# Fitting a nanobody to a Collinsella transcriptional regulator

A surface that mixes greasy and charged groups poses an awkward chemical problem. A binder has to cover the hydrocarbon without stranding the charges, which give up favorable contact with water when they are buried. The site considered here, on a transcriptional regulator from Collinsella, had that character: its helices and loops placed alanine, valine and leucine among lysines, aspartates and a glutamate.

The target sequence, possibly a single domain of the protein: MAFTETLKAVMDAKNLRSVDITSDEITAPYLSRLLKGKVKEPTWQKALVIINSLDMTVDEFCDLEAKLNAKHDSTTQDKEE

The starting binder, a nanobody of 126 residues: QVQLVESGGGLVQAGGSLRLSCAVSGRTSLAFALGWFRQAPGKEREFVAGIELVLEITYVADSAKGRFTISRDNAKNSVYLQMDSLKPEDTALYYCAAAARLLGIDPYSPSDYDYWGQGTQVTVSS

Predicted starting complex, target first:
């Protein structure tokens, strides 16, 4: 959930398409399944390849994932405002 | 390489409005944040407004608060600066800039932006 949602957010914000992510290790069919939620979590090696294709470091991706997850939890935790 | 092309500048009377646009192209995966800077003749380049693209966090310089609004149109890969209540002091060459990293940047500092456009002139007559 968190990896795929973060991936989608980054692709949207940076105006990236699947073709910008695919490679020998990340095939178009694999990426399609991942984006559709049919892959629960990528393997560590696939995750690293994907993050690198976004021109991000692992630290940047994880920081963004945490912030996006906190934003999502905030909505379900009921802000007084 | 990230390419940034500014447009929307011009001559306007004090109190008027302009909308600047910044079109982003090239290797757009490199851009994490966009900023607007301006430089008047004989002065140093100064921050006006910026936006972090994923979380959509905005920053506005004190001199522009309440008058300028930054926004983006993701479908057009563009960022806009709406400038209202313009003053002659706002006369400057306005630049769009992109930061190629997410962590450890000062959004107010021009040295933390890696890619720059050519600028669009804004002239506010009294």
């Amino acid at each position: 959930m968190a990896f795929t949602e973060t991936l989608k957010a980054v692709m949207d914000a940076k105006n990236l398409r699947s073709v910008d992510i695919t490679s020998d290790e990340i095939t178009a069919p694999y990426l399609s399944r991942l984006l559709k939620g049919k892959v629960k979590e990528p393997t560590w090696q696939k995750a690293l390849v994907i993050i690198n294709s976004l021109d991000m470091t692992v630290d940047e991706f994880c920081d963004l994932e945490a912030k996006l997850n906190a934003k999502h939890d905030s909505t379900t935790q009921d802000k007084e405002e | 390489q990230v390419q940034l092309v500014e447009s929307g500048g011009g001559l306007v009377q004090a109190g008027g409005s302009l909308r600047l646009s910044c079109a982003v192209s090239g290797r757009t995966s490199l851009a994490f944040a966009l900023g607007w800077f301006r430089q008047a003749p004989g002065k140093e380049r100064e921050f006006v407004a910026g936006i972090e693209l994923v979380l959509e966090i905005t920053y506005v310089a004190d001199s522009a608060k309440g008058r300028f609004t930054i926004s983006r149109d993701n479908a057009k890969n563009s960022v806009y600066l709406q400038m209202d209540s313009l003053k002659p002091e706002d006369t400057a060459l306005y630049y769009c800039a992109a930061a190629a990293r997410l962590l450890g940047i000062d959004p107010y500092s021009p040295s933390d932006y890696d890619y720059w456009g050519q600028g669009t002139q804004v002239t506010v007559s009294s």

Every structure and outcome below was computed by a predictive model, and none was measured in the lab. Residues are numbered sequentially along each chain, not by an antibody convention. A script chose the substitutions, and each variant was compared with the parent sequence, meaning the best design up to that point.

In the starting model, the nanobody's first binding loop, CDR1, lay against the target's Lys14, Leu16, Asp55, Met56 and Glu60. CDR2 reached from the target helix carrying Ala9 and Ala13 to the one carrying Leu64, Lys67 and Leu68. CDR3 met that second helix around Glu60, and the framework touched the target's Asp12, Ala13 and Asn15.

1. Changing leucine 53 to isoleucine in CDR2 likely left complex formation about where it was. The binder's Leu53 had only grazed the target's Ala13, whereas isoleucine, which branches closer to the backbone, rested against it. Meanwhile the binder's Thr28 lost its hydrogen bond to the backbone of the target's Lys14. The gain and the loss may have offset each other, and the parent sequence stayed as it was.

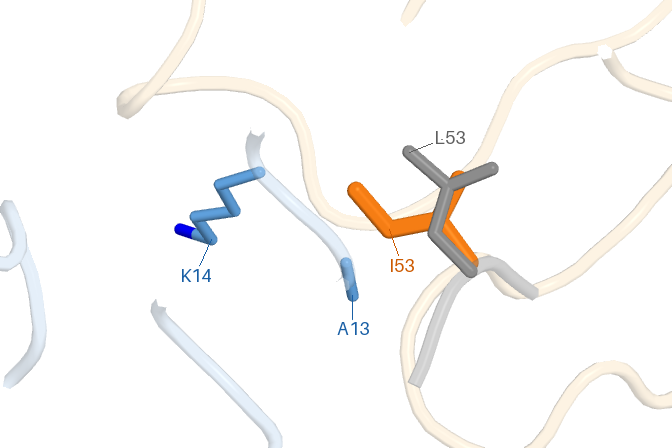
Leucine 53 to isoleucine near the target's Ala13 and Lys14, with the old side chain in gray, the new one in orange and target residues in blue. Dashes in these pictures mark polar contacts in a single prediction; the text counts only contacts that most of the models share.

2. With valine 54 to isoleucine and leucine 55 to tyrosine, both in CDR2, the predicted interaction lost a great deal of strength against the parent sequence. The binder's Val54 had nestled among the target's Ala9, Ala13 and Leu64, and its Leu55 had covered the target's Leu64, Lys67 and Leu68. The model could not place the variant reliably, so there were no new contacts to inspect. Both replacements were larger and may have crowded a snug patch, though neither could be blamed individually. The pair was dropped.

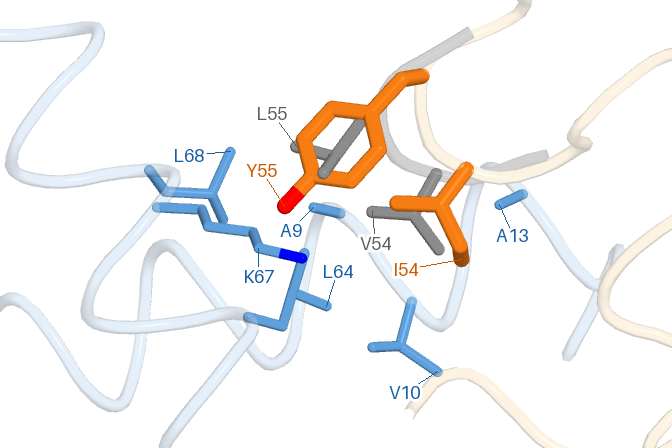
Valine 54 to isoleucine and leucine 55 to tyrosine, with the target's Ala9, Val10, Ala13, Leu64, Lys67 and Leu68.

3. Serine 111 to arginine, in CDR3, improved predicted affinity for the target. Neither side chain made lasting contact with the target, so the interface did not explain the gain. An added positive charge might have suited the acidic part of the site from a distance, or altered how the loop sat, but both ideas were conjecture. This variant became the parent sequence.

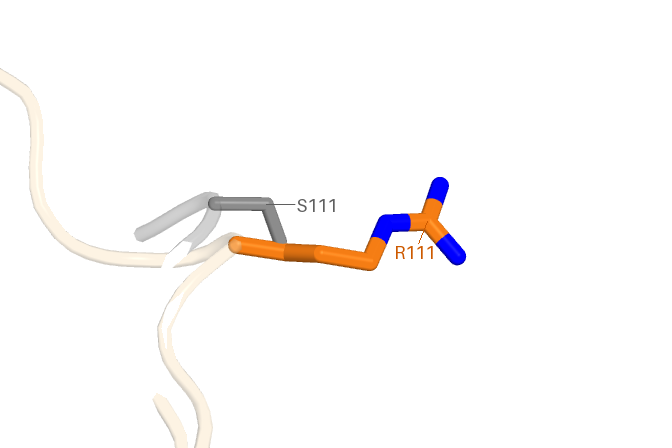
Serine 111 to arginine, with no target residue near enough to be drawn.

4. Substituting leucine 53 to valine likely disfavored complex formation. Like isoleucine before it, valine made firmer contact with the target's Ala13 than leucine had. Elsewhere, however, the binder's Phe32 came away from the target's Glu60, its framework Arg72 stopped leaning on Ala13, and its Asn74 lost a hydrogen bond to the target's Asp12. The shorter side chain may have shifted how the whole nanobody sat, at a cost greater than the local gain. Leucine was retained.

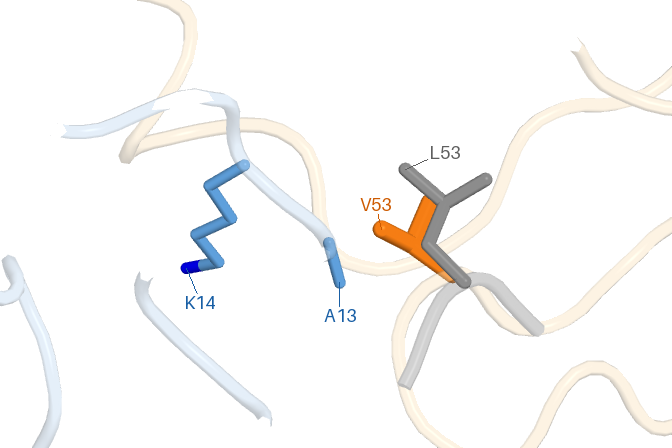
Leucine 53 to valine beside the target's Ala13 and Lys14.

5. The interaction made by the arginine 101 to asparagine variant was computed to be weaker than that of the parent sequence. Both residues at this CDR3 position only brushed the target's Glu60, but with asparagine the binder's Phe32 lost its contact with that glutamate. Arginine may have provided a useful positive charge near the acid, or helped to position its neighbors, even without forming a salt bridge. The substitution was not kept.

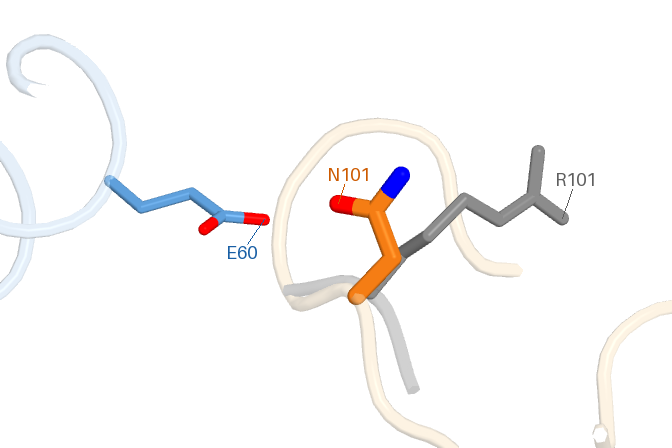
Arginine 101 to asparagine near the target's Glu60.

6. Predicted affinity rose with alanine 31 to threonine in CDR1. The old and new residues both sat at the fringe of the target's Lys14, and the contacts offered no explanation. Threonine adds a hydroxyl and a branched side chain, which could have steadied the loop. It joined Arg111 in the parent sequence.

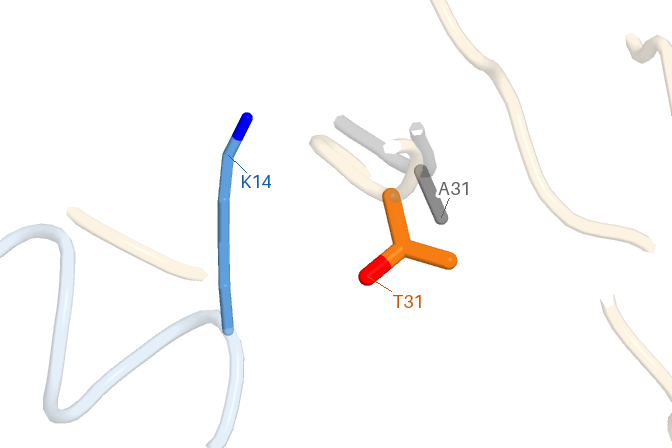
Alanine 31 to threonine near the target's Lys14.

7. Combining phenylalanine 32 to tryptophan with arginine 101 to tyrosine likely worked strongly against complex formation. The binder's Phe32 had lain against the target's Lys14, Met56 and Glu60, where a flat ring can cover methionine and the hydrocarbon stems of charged side chains. The binder's Arg101 had been at the edge of Glu60. No trustworthy arrangement emerged for the variant. Tryptophan may have been too bulky, losing the arginine may have hurt again, or both, and neither substitution went forward.

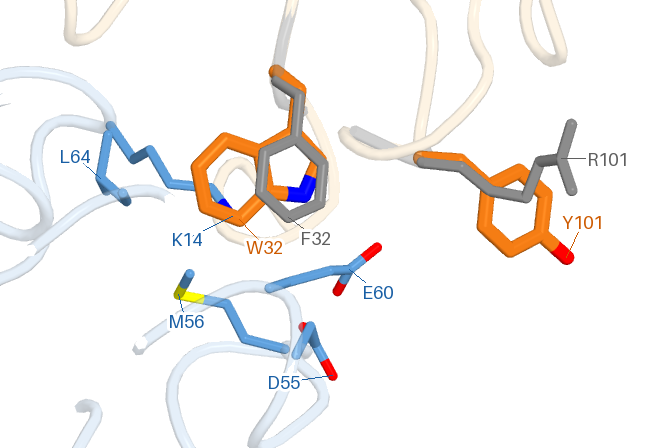
Phenylalanine 32 to tryptophan and arginine 101 to tyrosine, with the target's Lys14, Asp55, Met56, Glu60 and Leu64.

8. The isoleucine 57 to valine variant kept roughly the modelled binding strength of the parent sequence. This CDR2 position had no persistent contact with the target in either form, so trimming a single carbon plausibly mattered little. Isoleucine stayed.

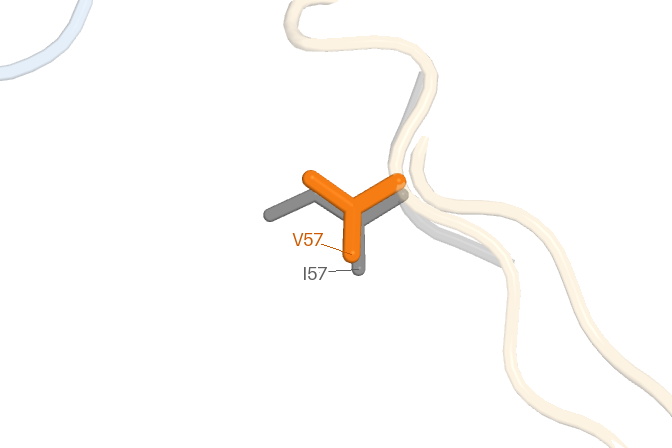
Isoleucine 57 to valine, with no target residue within drawing range.

9. Leucine 55 to isoleucine left predicted affinity essentially as it was. In the parent sequence, the binder's Leu55 rested on the target's Leu64, Lys67 and Leu68, and its backbone formed a hydrogen bond with the target's Lys71. Isoleucine preserved all of this, suggesting that the patch could accept either shape of a hydrocarbon side chain of this size. The parent sequence kept its leucine.

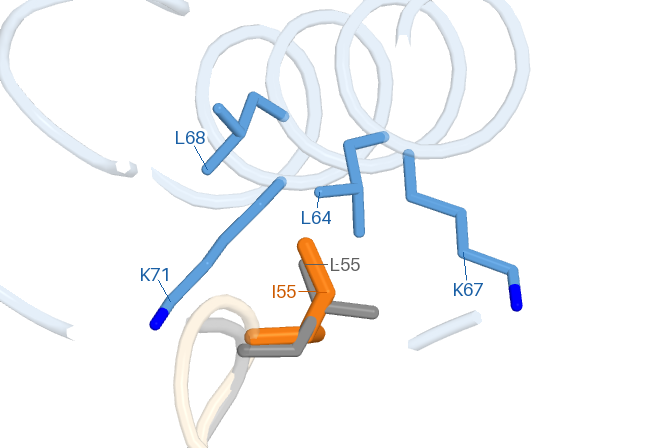
Leucine 55 to isoleucine against the target's Leu64, Lys67, Leu68 and Lys71.

10. Together, leucine 53 to isoleucine and leucine 55 to isoleucine likely made complex formation less favorable. The binder's Ile53 again settled against the target's Ala13, and its Ile55 kept the contacts of the leucine it replaced. Between them, the binder's Val54 lost a contact with the target's Leu68 that the parent sequence had. Each substitution had been about neutral alone, although the first was tried in an earlier parent. Three consecutive residues branching next to the backbone may have constrained the loop awkwardly in this setting. The combination was set aside.

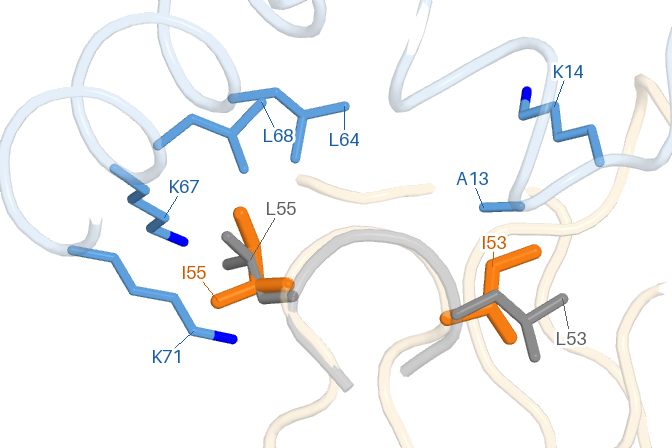
Leucines 53 and 55 to isoleucine, with the target's Ala13, Lys14, Leu64, Lys67, Leu68 and Lys71.

11. With proline 107 to glutamate in CDR3, the predicted interaction was about as strong as that of the parent sequence. Neither residue engaged the target steadily, yet the contacts nearby changed. The binder's Leu103 let go of the target's Asp59, Glu60 and Asp63, while its Leu102 picked up Asp63. Removing a rigid proline may have let the loop find a different but comparable fit. Proline remained in place.

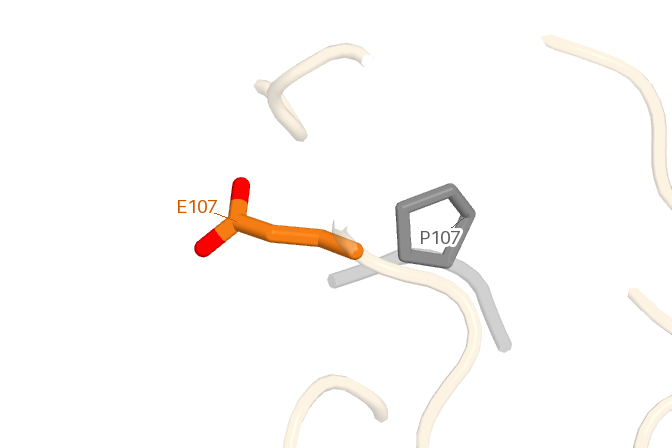
Proline 107 to glutamate, with no target residue close enough to show.

12. Leucine 103 to proline, also in CDR3, weakened predicted affinity. The binder's leucine had spanned the target's Asp59, Glu60 and Asp63, whereas proline reached only Glu60. The binder's Phe32 and Leu102 also lost their side-chain contact with Glu60, and the backbone hydrogen bond from Leu102 to that residue disappeared. Since the previous variant had tolerated the loss of Leu103's contacts, the likelier cause was proline's restricted backbone disturbing the neighbors around the glutamate. Leucine was kept.

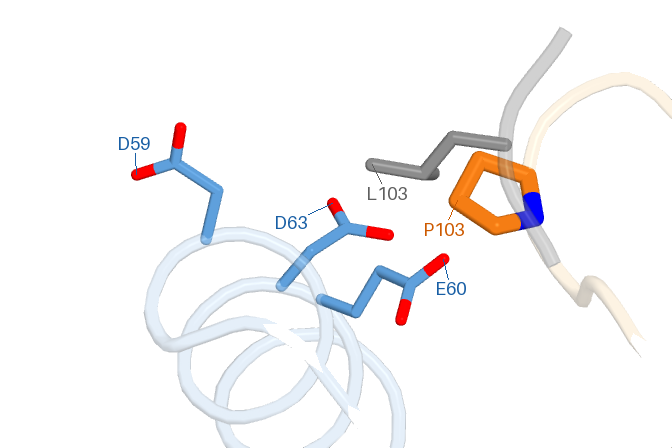
Leucine 103 to proline beside the target's Asp59, Glu60 and Asp63.

13. Threonine 28 to aspartate with phenylalanine 32 to leucine, both in CDR1, likely disfavored complex formation by a wide margin. The binder's Thr28 had donated a hydrogen bond to the backbone of the target's Lys14, which a charged aspartate side chain cannot do. Leucine, in turn, lacked the broad ring that had met the target's Lys14, Met56 and Glu60. The model found no dependable way to seat this variant, and the two effects could not be separated. Both were discarded.

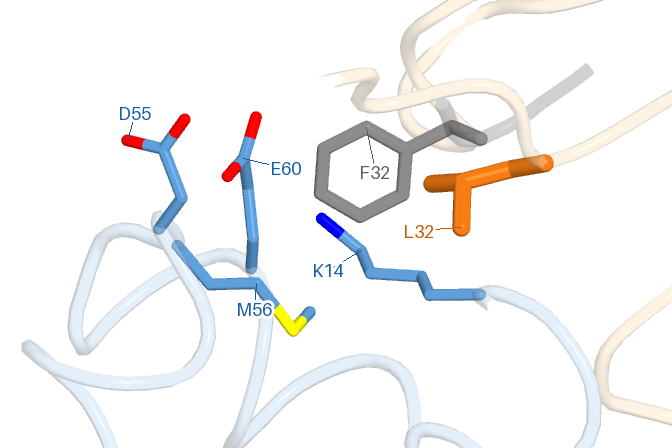
Phenylalanine 32 to leucine, with the target's Lys14, Asp55, Met56 and Glu60.

14. The variant carrying alanine 33 to isoleucine in CDR1 and leucine 53 to isoleucine in CDR2 gained predicted strength over the parent sequence. The binder's Ile53 now lay against both Ala13 and Lys14 of the target, while position 33 had no steady target contact before or after. The binder's Val54 again lost the target's Leu68, so that loss alone probably did not explain variant 10. Ile33 might have supported the loops from within, but it was never tried alone, and Ile53 had been neutral in an earlier parent. The credit therefore belonged to the pair, which entered the parent sequence together.

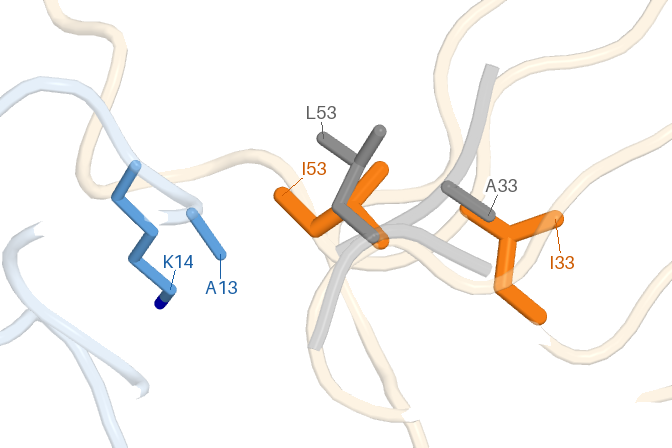
Alanine 33 to isoleucine and leucine 53 to isoleucine, with the target's Ala13 and Lys14.

15. Predicted affinity fell sharply with leucine 30 to glycine and valine 54 to glycine. In CDR1, the binder's Leu30 had leaned on the target's Asp55, and in CDR2 its Val54 had filled the space among the target's Ala9, Val10, Ala13 and Leu64. The variant yielded no credible bound structure. Glycine removes the side chain and loosens the backbone, so lost packing and floppier loops could both have contributed, at either position. Neither change was retained.

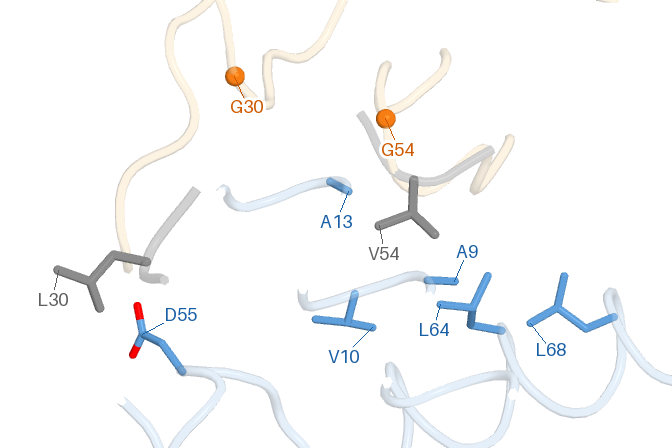
Leucine 30 and valine 54 to glycine, with the target's Ala9, Val10, Ala13, Asp55, Leu64 and Leu68.

16. Leucine 55 to aspartate likely made complex formation far less favorable. The binder's new aspartate formed a salt bridge with the target's Lys67, as did the binder's Glu52, and the backbone hydrogen bond to the target's Lys71 survived. What vanished was the leucine's nonpolar contact with the target's Leu64, Lys67 and Leu68. Because isoleucine alone had been tolerated here, the inference was that this position needed hydrocarbon. Surface salt bridges compete with water, and these apparently could not repay the lost packing. Leucine stayed.

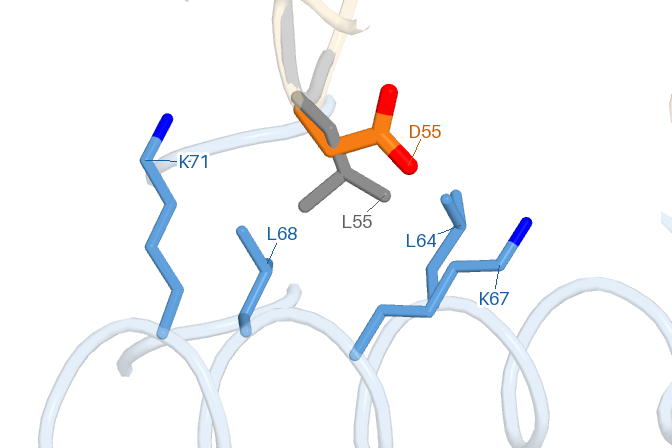
Leucine 55 to aspartate against the target's Leu64, Lys67, Leu68 and Lys71.

The best design overall was variant 14, which carried alanine 31 to threonine, alanine 33 to isoleucine, leucine 53 to isoleucine and serine 111 to arginine. It was predicted to bind far better than the starting nanobody, and its interface was modelled with confidence.

Its sequence: QVQLVESGGGLVQAGGSLRLSCAVSGRTSLTFILGWFRQAPGKEREFVAGIEIVLEITYVADSAKGRFTISRDNAKNSVYLQMDSLKPEDTALYYCAAAARLLGIDPYSPRDYDYWGQGTQVTVSS

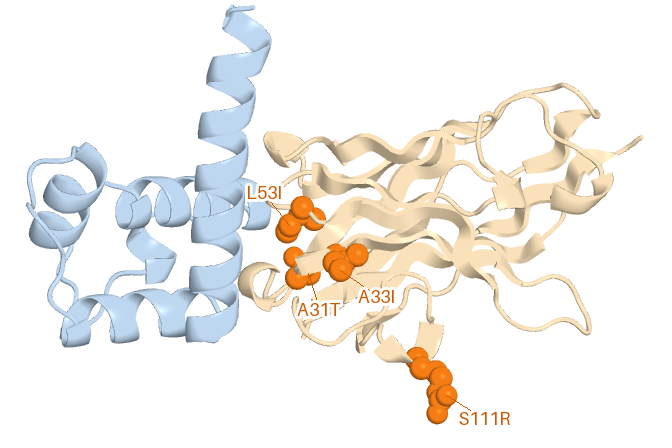
The whole final complex, with the target in pale blue, the binder in pale orange and the side chains that differ from the start as orange spheres.

For this target, the predictions favored a compact hydrophobic CDR2. That meant valine at binder position 54 against the target's Ala9, Val10, Ala13 and Leu64, and leucine at 55 across the target's Leu64, Lys67 and Leu68. Isoleucine at 53, lying along the target's Ala13 and Lys14, was favored when paired with isoleucine at 33. Around the target's Glu60, the preferred arrangement kept the binder's Phe32, Arg101, Leu102 and Leu103, including the backbone hydrogen bond from Leu102.

Polar contacts completed the modelled interface, though none was tested by a substitution of its own. The binder's Arg27 formed a salt bridge with the target's Asp55, beside Ser29 and Leu30, while its Thr28 and Ser29 hydrogen-bonded to the target's Lys14. From the framework, Arg72, Asn74 and Asn77 met the target's Ala13 backbone, Asp12 and Asn15, respectively. The binder's Thr31 and Arg111 were favored too, despite having little or no contact with the target.

The predictions argued against aspartate at binder position 55, even with salt bridges on offer, and against valine at 53, asparagine at 101, proline at 103 and isoleucine at both 53 and 55. Every variant that replaced the binder's Phe32 or Val54 fared much worse, although always alongside a second substitution. The models thus favored keeping those two side chains, covering the target's nonpolar patch with hydrocarbon, and meeting its charges at the edges.